The target was a bacterial acyl carrier protein, a small protein that holds growing acyl chains during biosynthesis. Its site combined a helical face with an adjoining loop, and the binder was an antibody Fv.

Target sequence: MQEKLLDIINSIKRNKFEDQFLELKPEQQLREDLNFDSFDLAELTVKIEEEFGVDIFEDGLVNSVHEIYAKL

Starting design: VH: QVQLVQSGAEVKKPGASVKVSCKASGYILKSYSIHWVRQAPGQGLEWIGKIKSDDSETHFNQKFEDRATLTVDRSTSTVYMELSSLRSEDTAVYYCAKNRILSLDYWGQGTTVTVSS VL: DIQMTQSPSSLSASVGDRVTITCRTSGNIKEALAWYQQKPGKAPKLLIYNAVVLQDAVPSRFSGSGSGTDYTLTISSLQPEDFATYYCQHFTRYSLTFGGGTKVEIK

In silico complex, binder last:
Amino acid sequence: MQEKLLDIINSIKRNKFEDQFLELKPEQQLREDLNFDSFDLAELTVKIEEEFGVDIFEDGLVNSVHEIYAKL
Amino acid sequence: QVQLVQSGAEVKKPGASVKVSCKASGYILKSYSIHWVRQAPGQGLEWIGKIKSDDSETHFNQKFEDRATLTVDRSTSTVYMELSSLRSEDTAVYYCAKNRILSLDYWGQGTTVTVSS
Amino acid sequence: DIQMTQSPSSLSASVGDRVTITCRTSGNIKEALAWYQQKPGKAPKLLIYNAVVLQDAVPSRFSGSGSGTDYTLTISSLQPEDFATYYCQHFTRYSLTFGGGTKVEIK
């Protein structure tokens, strides 16, 4: 679970030519800490749907790594 | 792909109830939410409520909370919206729509409900 | 509750015009905003989600922008099929709110 999410996040970072992470911390914020904009969040959602079969935004905004785990 | 097909038009008297169906087909995630939105003649869009397909959890616009009931039949992939104690101002087109990424990406064709005295 | 003010309520335009529709919110909605097109007698159609992301098969003349409390739908060169009513929509926890709509009519 953590490994797959890390791979997804790092694939988005690679496509933006940004530094990748060795690990994710639960408190990291998607916009402020991962530097994701609205296009990145849309891509993140698509990749999570493909891997886990869920829409993490089904019940509203999600803004931290911990909140993503709670939806998985 | 994803398709939402609604039941046909209804004509009701004040005080009656109406039950509109919405059958989902095509590729659907493990869990999805169906929202209900209505539109009175010449008016804008008004959200009624939503239901989750997997656990039947519901949330409503406060305006409709006392009169609206949402249910799901998982065996037929059909969601139902029931509105009771109908008034003339409930005359509207009722839509079901599928939630994705904070938006409604697929919509049913709409069901006209007419409430006349 | 977040209040949404969509403007203008109607506008007249010619084919080829650049059209701008705005949606203003009472609080920061963090770009959780969608735009819909509705033609008479039809269900709404999703155009834009996450304020800026174009839905599949939507023509590139449609674009979304904005952040915080101010959001804009732009049609760069209006086509005959674009005469319709447009709605913005915000999604907060479990609930949806729509703007009042903007009717785009032939001049």

The helical face included Arg31, Ser38, Phe39, Leu41, Ala42, Thr45, Val46 and Glu49, and the loop ran from Gly53 to Leu61. Binder residues are marked HC (heavy chain) or LC (light chain) and numbered sequentially along each chain; unmarked residues belong to the target. All structures and binding effects here were computed, not measured. Each trial was made on, and compared with, the best design so far, called the reference.

In the first trial, LC Thr92Asp raised predicted affinity and entered the reference. The CDR-L3 threonine had only grazed Asp59 and Gly60, and the aspartate made no lasting contact. Nearby, LC Arg93 settled against Asp59 but neared Lys71, HC Glu57 approached the like-charged Asp59, and LC Phe91 left Gly60. These mixed shifts did not explain the gain.

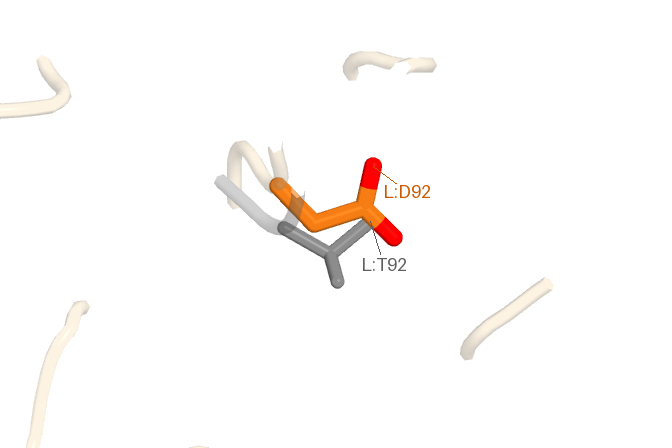
LC Thr92Asp, with no target residue near enough to draw; in close-ups the old side chain is gray, the new one orange and target residues blue. These views use one predicted model apiece and draw its polar contacts as dashes; the text follows the consensus of the predictions, so the two can differ.

LC Tyr49Arg was predicted to bind far worse. The framework tyrosine had rested on Ala42, whereas arginine merely skimmed Ala42, Thr45 and Val46, and LC Asn50 lost its hydrogen bond to the Ser38 backbone. This uncharged patch probably suited a flat ring better than a flexible cation.

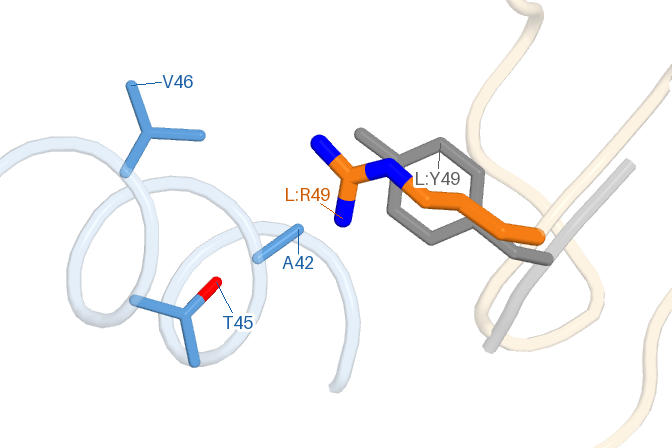
LC Tyr49Arg beside Ala42, Thr45 and Val46.

With LC Arg93Lys, predicted binding was essentially unchanged. Lysine gave up the arginine's packing on Asp59 and its proximity to Lys71, while LC Phe91 moved against Asp59. Arginine itself seemed unnecessary here.

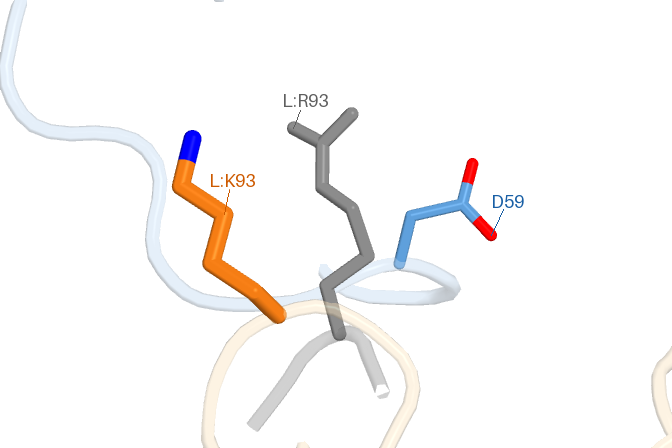
LC Arg93Lys beside Asp59.

HC Arg100Ala + LC Val53Arg sharply reduced predicted binding. The CDR-H3 arginine had formed a salt bridge with Glu49, and the CDR-L2 valine had covered Phe39 and Ala42. The variant could not be placed reliably on the target. Removing an ion pair or putting charge on a nonpolar patch could each have been responsible.

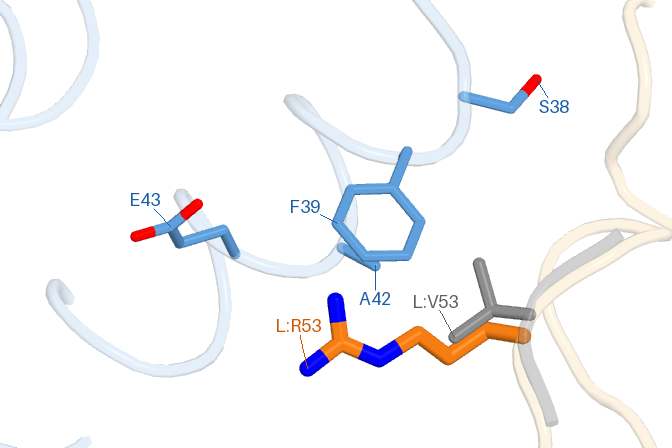
LC Val53Arg near Ser38, Phe39, Ala42 and Glu43.

Predicted affinity fell steeply with HC Lys30Phe + HC Lys50Tyr. HC Lys30 had only brushed Gly53, while HC Lys50 had paired with Asp59. Trading two positive charges for bulky rings may have suited the acidic loop poorly, but no dependable binding mode emerged, and neither substitution was tested alone.

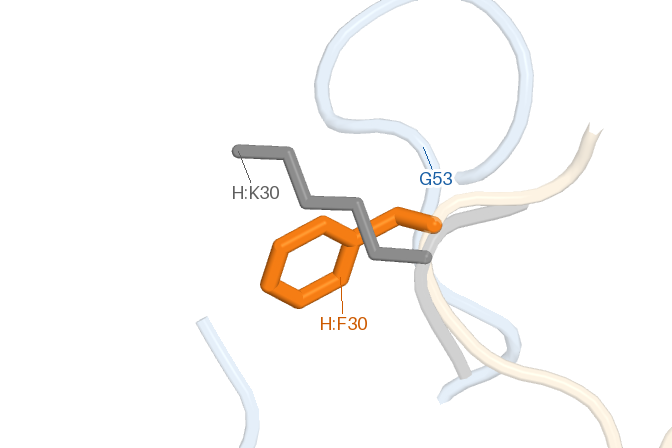
HC Lys30Phe near Gly53, with the variant overlaid on the reference pose.

HC Ile101Leu + HC Leu102Trp was predicted to destabilize the complex greatly. In CDR-H3, the isoleucine had packed against Thr45 and Phe57, with a backbone hydrogen bond to Asp55, and the leucine had lain against Phe57, Gly60 and Leu61. The variant's placement was uncertain. Tryptophan may have been too large, although the reshaped neighbor could also have mattered.

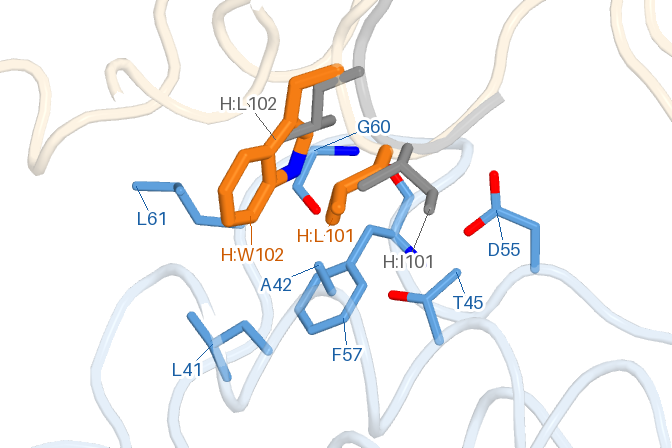
HC Ile101Leu + HC Leu102Trp among Leu41, Thr45, Asp55, Phe57, Gly60 and Leu61.

LC Lys30Gly + LC Arg93Lys left predicted affinity about level. Glycine lost the CDR-L1 lysine's packing on Leu61, and LC Lys93 again barely reached the loop, while LC Phe91 gained contact with Asp59 and Gly60. Since LC Arg93Lys alone had been neutral, the LC Lys30 side chain appeared dispensable too.

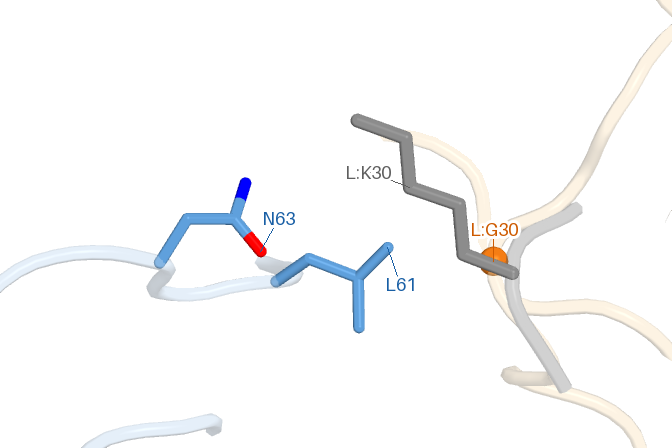
LC Lys30Gly beside Leu61 and Asn63.

LC Asn50Gln improved predicted binding and was carried forward. The CDR-L2 asparagine's hydrogen bond to the Ser38 backbone gave way to glancing contacts with Arg31, Ser38, Leu41, Phe57 and Leu61. HC Ser33 lost its backbone bond to Glu58, and HC Glu57 withdrew from Asp59. Longer reach or eased repulsion may have helped, but the contacts offered no clear cause.

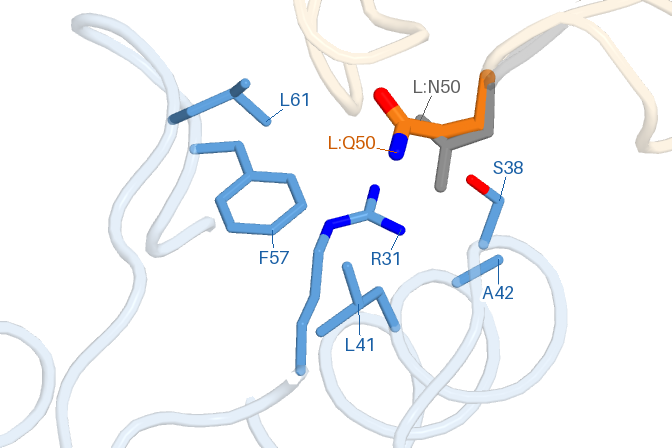
LC Asn50Gln among Arg31, Ser38, Leu41, Phe57 and Leu61.

HC Asn99Tyr made no appreciable difference to predicted binding. Asparagine had hydrogen-bonded to the Glu58 backbone; tyrosine bonded to the Phe57 backbone instead and packed against both residues. The extra contact brought no net benefit, so the asparagine stayed.

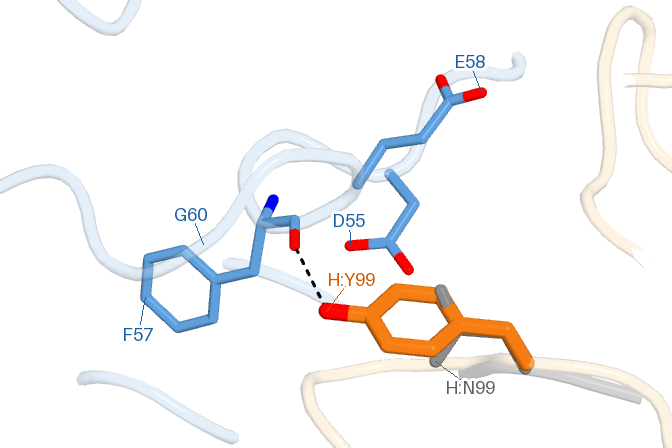
HC Asn99Tyr beside Asp55, Phe57, Glu58 and Gly60.

LC Val52Tyr was predicted to bind worse. Valine had packed on Phe39, and tyrosine reached Ser38 as well. Touching more of the target did not help, perhaps because a compact nonpolar group fitted this spot better.

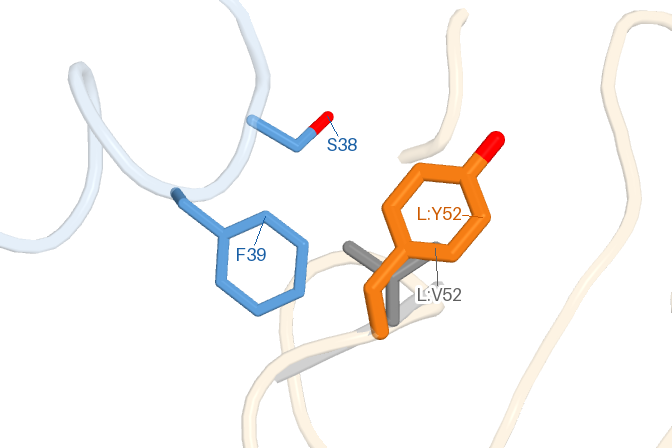
LC Val52Tyr against Ser38 and Phe39.

HC Ser33Thr + HC Ile101Met raised predicted affinity greatly, and both joined the reference. In CDR-H1, threonine kept the serine's hydrogen bond to Glu58, restored the backbone bond and added packing. Methionine retained the isoleucine's contacts with Thr45, Phe57 and Asp55 and extended to Leu41 and Ala42, plausibly because its unbranched chain could bend into the hydrophobic patch. The gain came despite loss of the salt bridge from HC Lys50 to Asp59, and could not be assigned to either substitution alone.

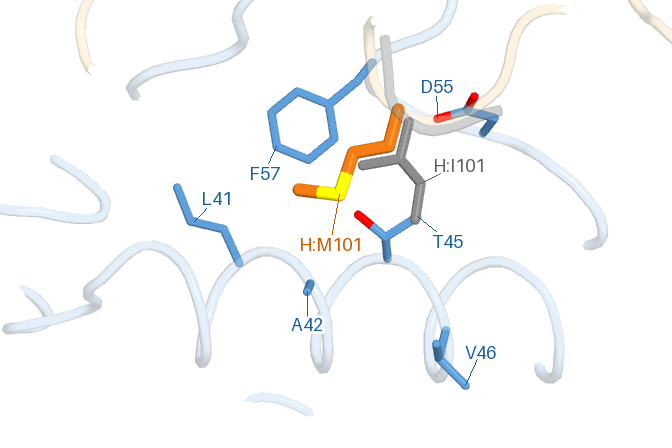
HC Ile101Met among Leu41, Ala42, Thr45, Val46, Asp55 and Phe57.

Predicted binding held steady with LC Arg93Glu. The arginine by then only skirted Asp59, and glutamate packed against it. Tolerance of either charge suggested that this position contributed little electrostatically.

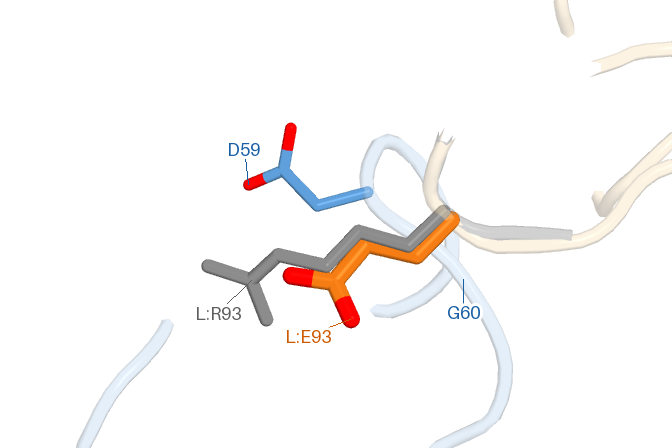
LC Arg93Glu beside Asp59 and Gly60.

HC Tyr32Arg + HC Lys52Asn lowered predicted affinity. HC position 32 hardly touched Glu58 with either side chain. The CDR-H2 lysine, however, had packed on Glu58 and formed a salt bridge with Asp59, and the short, neutral asparagine did neither. That loss was a plausible cause, though not isolated, and HC Leu29 also slipped off Gly53.

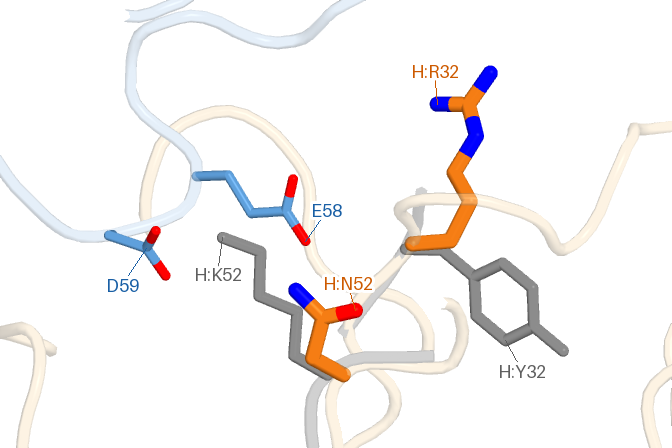
HC Tyr32Arg + HC Lys52Asn near Glu58 and Asp59.

HC Ser31His + LC Val52Glu was predicted to destabilize the complex severely. Histidine lost the serine's hydrogen bond to Glu58, and HC Thr33 and HC Lys52 also loosened their hold on that residue. Glutamate contacted Ser38 and Phe39, putting charge against the ring that valine had covered. Either change could have outweighed the new contacts that neighboring LC residues made with Ser38.

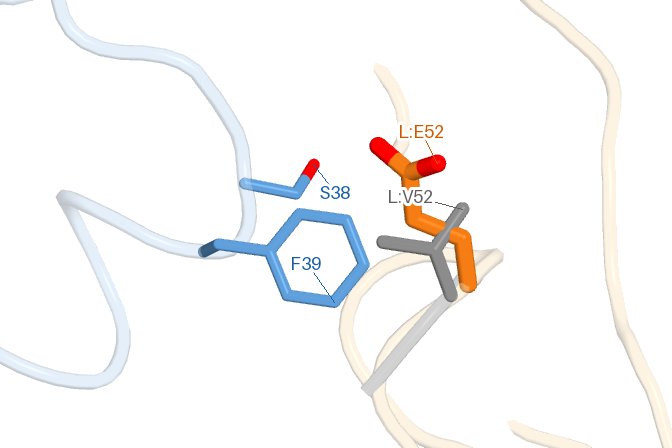
LC Val52Glu against Ser38 and Phe39.

With HC Met101Phe + HC Leu102Ala, predicted binding was much reduced. Phenylalanine reached the same residues as methionine, but alanine replaced the leucine's packing on Phe57, Gly60 and Leu61 with only a backbone hydrogen bond to Phe57. Several contacts with Glu58 vanished, although bonds to Asp59 and Ser38 appeared. Lost hydrophobic cover was a likely cause, though the rigid ring may also have shifted the fit.

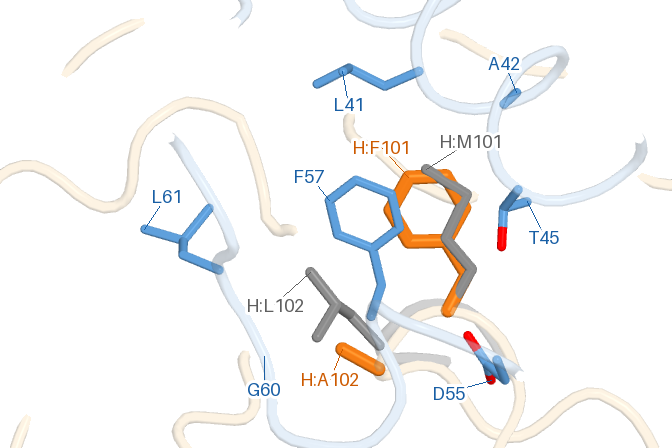
HC Met101Phe + HC Leu102Ala among Leu41, Ala42, Thr45, Phe57, Gly60 and Leu61.

HC Asp54Ser left predicted binding about the same. Neither side chain engaged the target from this CDR-H2 position, and LC Ala32 lost its packing on Leu61 without evident cost.

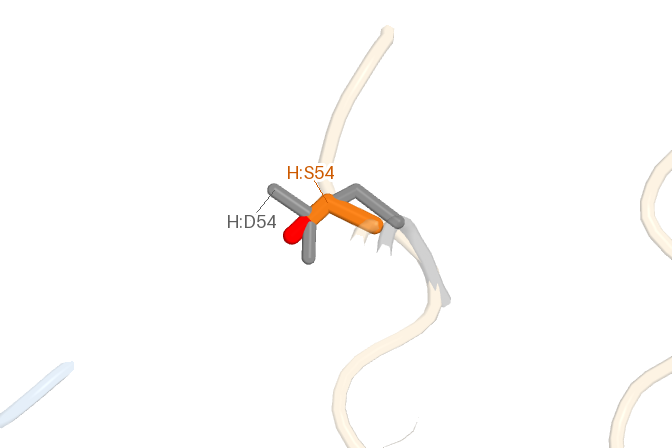
HC Asp54Ser, with no target residue near enough to draw.

LC Phe91Ile was predicted to bind about as well as the reference. Phenylalanine had lightly touched Glu58, Asp59 and Gly60, while isoleucine made no persistent contact. HC Asn99 lost its bond to the Glu58 backbone, suggesting that this too was expendable.

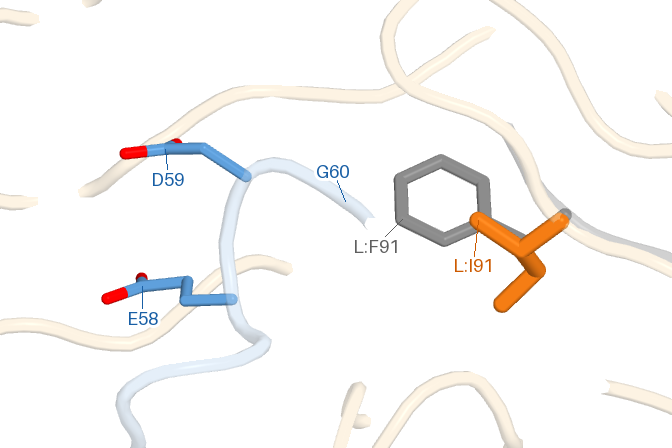
LC Phe91Ile near Glu58, Asp59 and Gly60.

The best design overall carried HC Ser33Thr + HC Ile101Met + LC Asn50Gln + LC Thr92Asp and was predicted to bind far better than the starting antibody.

Final design: VH: QVQLVQSGAEVKKPGASVKVSCKASGYILKSYTIHWVRQAPGQGLEWIGKIKSDDSETHFNQKFEDRATLTVDRSTSTVYMELSSLRSEDTAVYYCAKNRMLSLDYWGQGTTVTVSS VL: DIQMTQSPSSLSASVGDRVTITCRTSGNIKEALAWYQQKPGKAPKLLIYQAVVLQDAVPSRFSGSGSGTDYTLTISSLQPEDFATYYCQHFDRYSLTFGGGTKVEIK

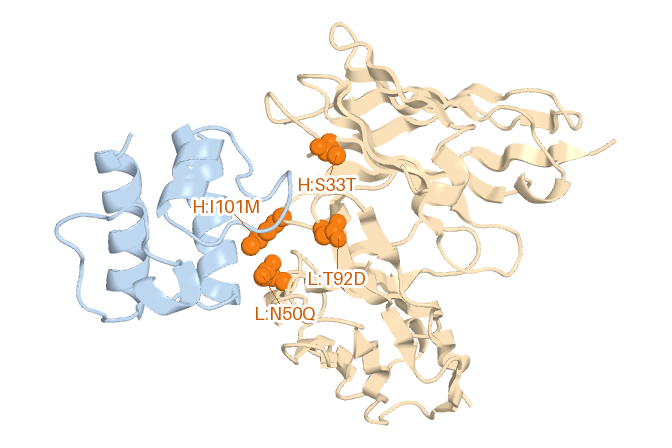
The final complex, with the target pale blue, the binder pale orange and the side chains that differ from the start as orange spheres.

Taken together, the predictions favored a closely fitted hydrophobic center: flexible methionine at HC 101 against Leu41, Ala42, Thr45 and Phe57, and medium-sized leucine at HC 102 against Phe57, Gly60 and Leu61. On the helical face, they favored tyrosine at LC 49 and compact valines at LC 52 and LC 53 over Phe39 and Ala42. Around the edges, the preferred design held Glu58 with small hydroxyl side chains at HC 31 and HC 33, and made salt bridges from HC Lys52 to Asp59, HC Arg100 to Glu49 and LC Glu31 to Arg31, the last never varied. Glutamine at LC 50 and aspartate at LC 92 helped for unclear reasons, while HC 54, HC 99, LC 30, LC 91 and LC 93 tolerated the substitutions tried. With the caution that much of the evidence came from paired substitutions, the predictions argued against placing charge over Phe39 and Ala42, greatly enlarging or shrinking the central hydrophobic side chains, or stripping Glu49, Glu58 and Asp59 of their polar partners.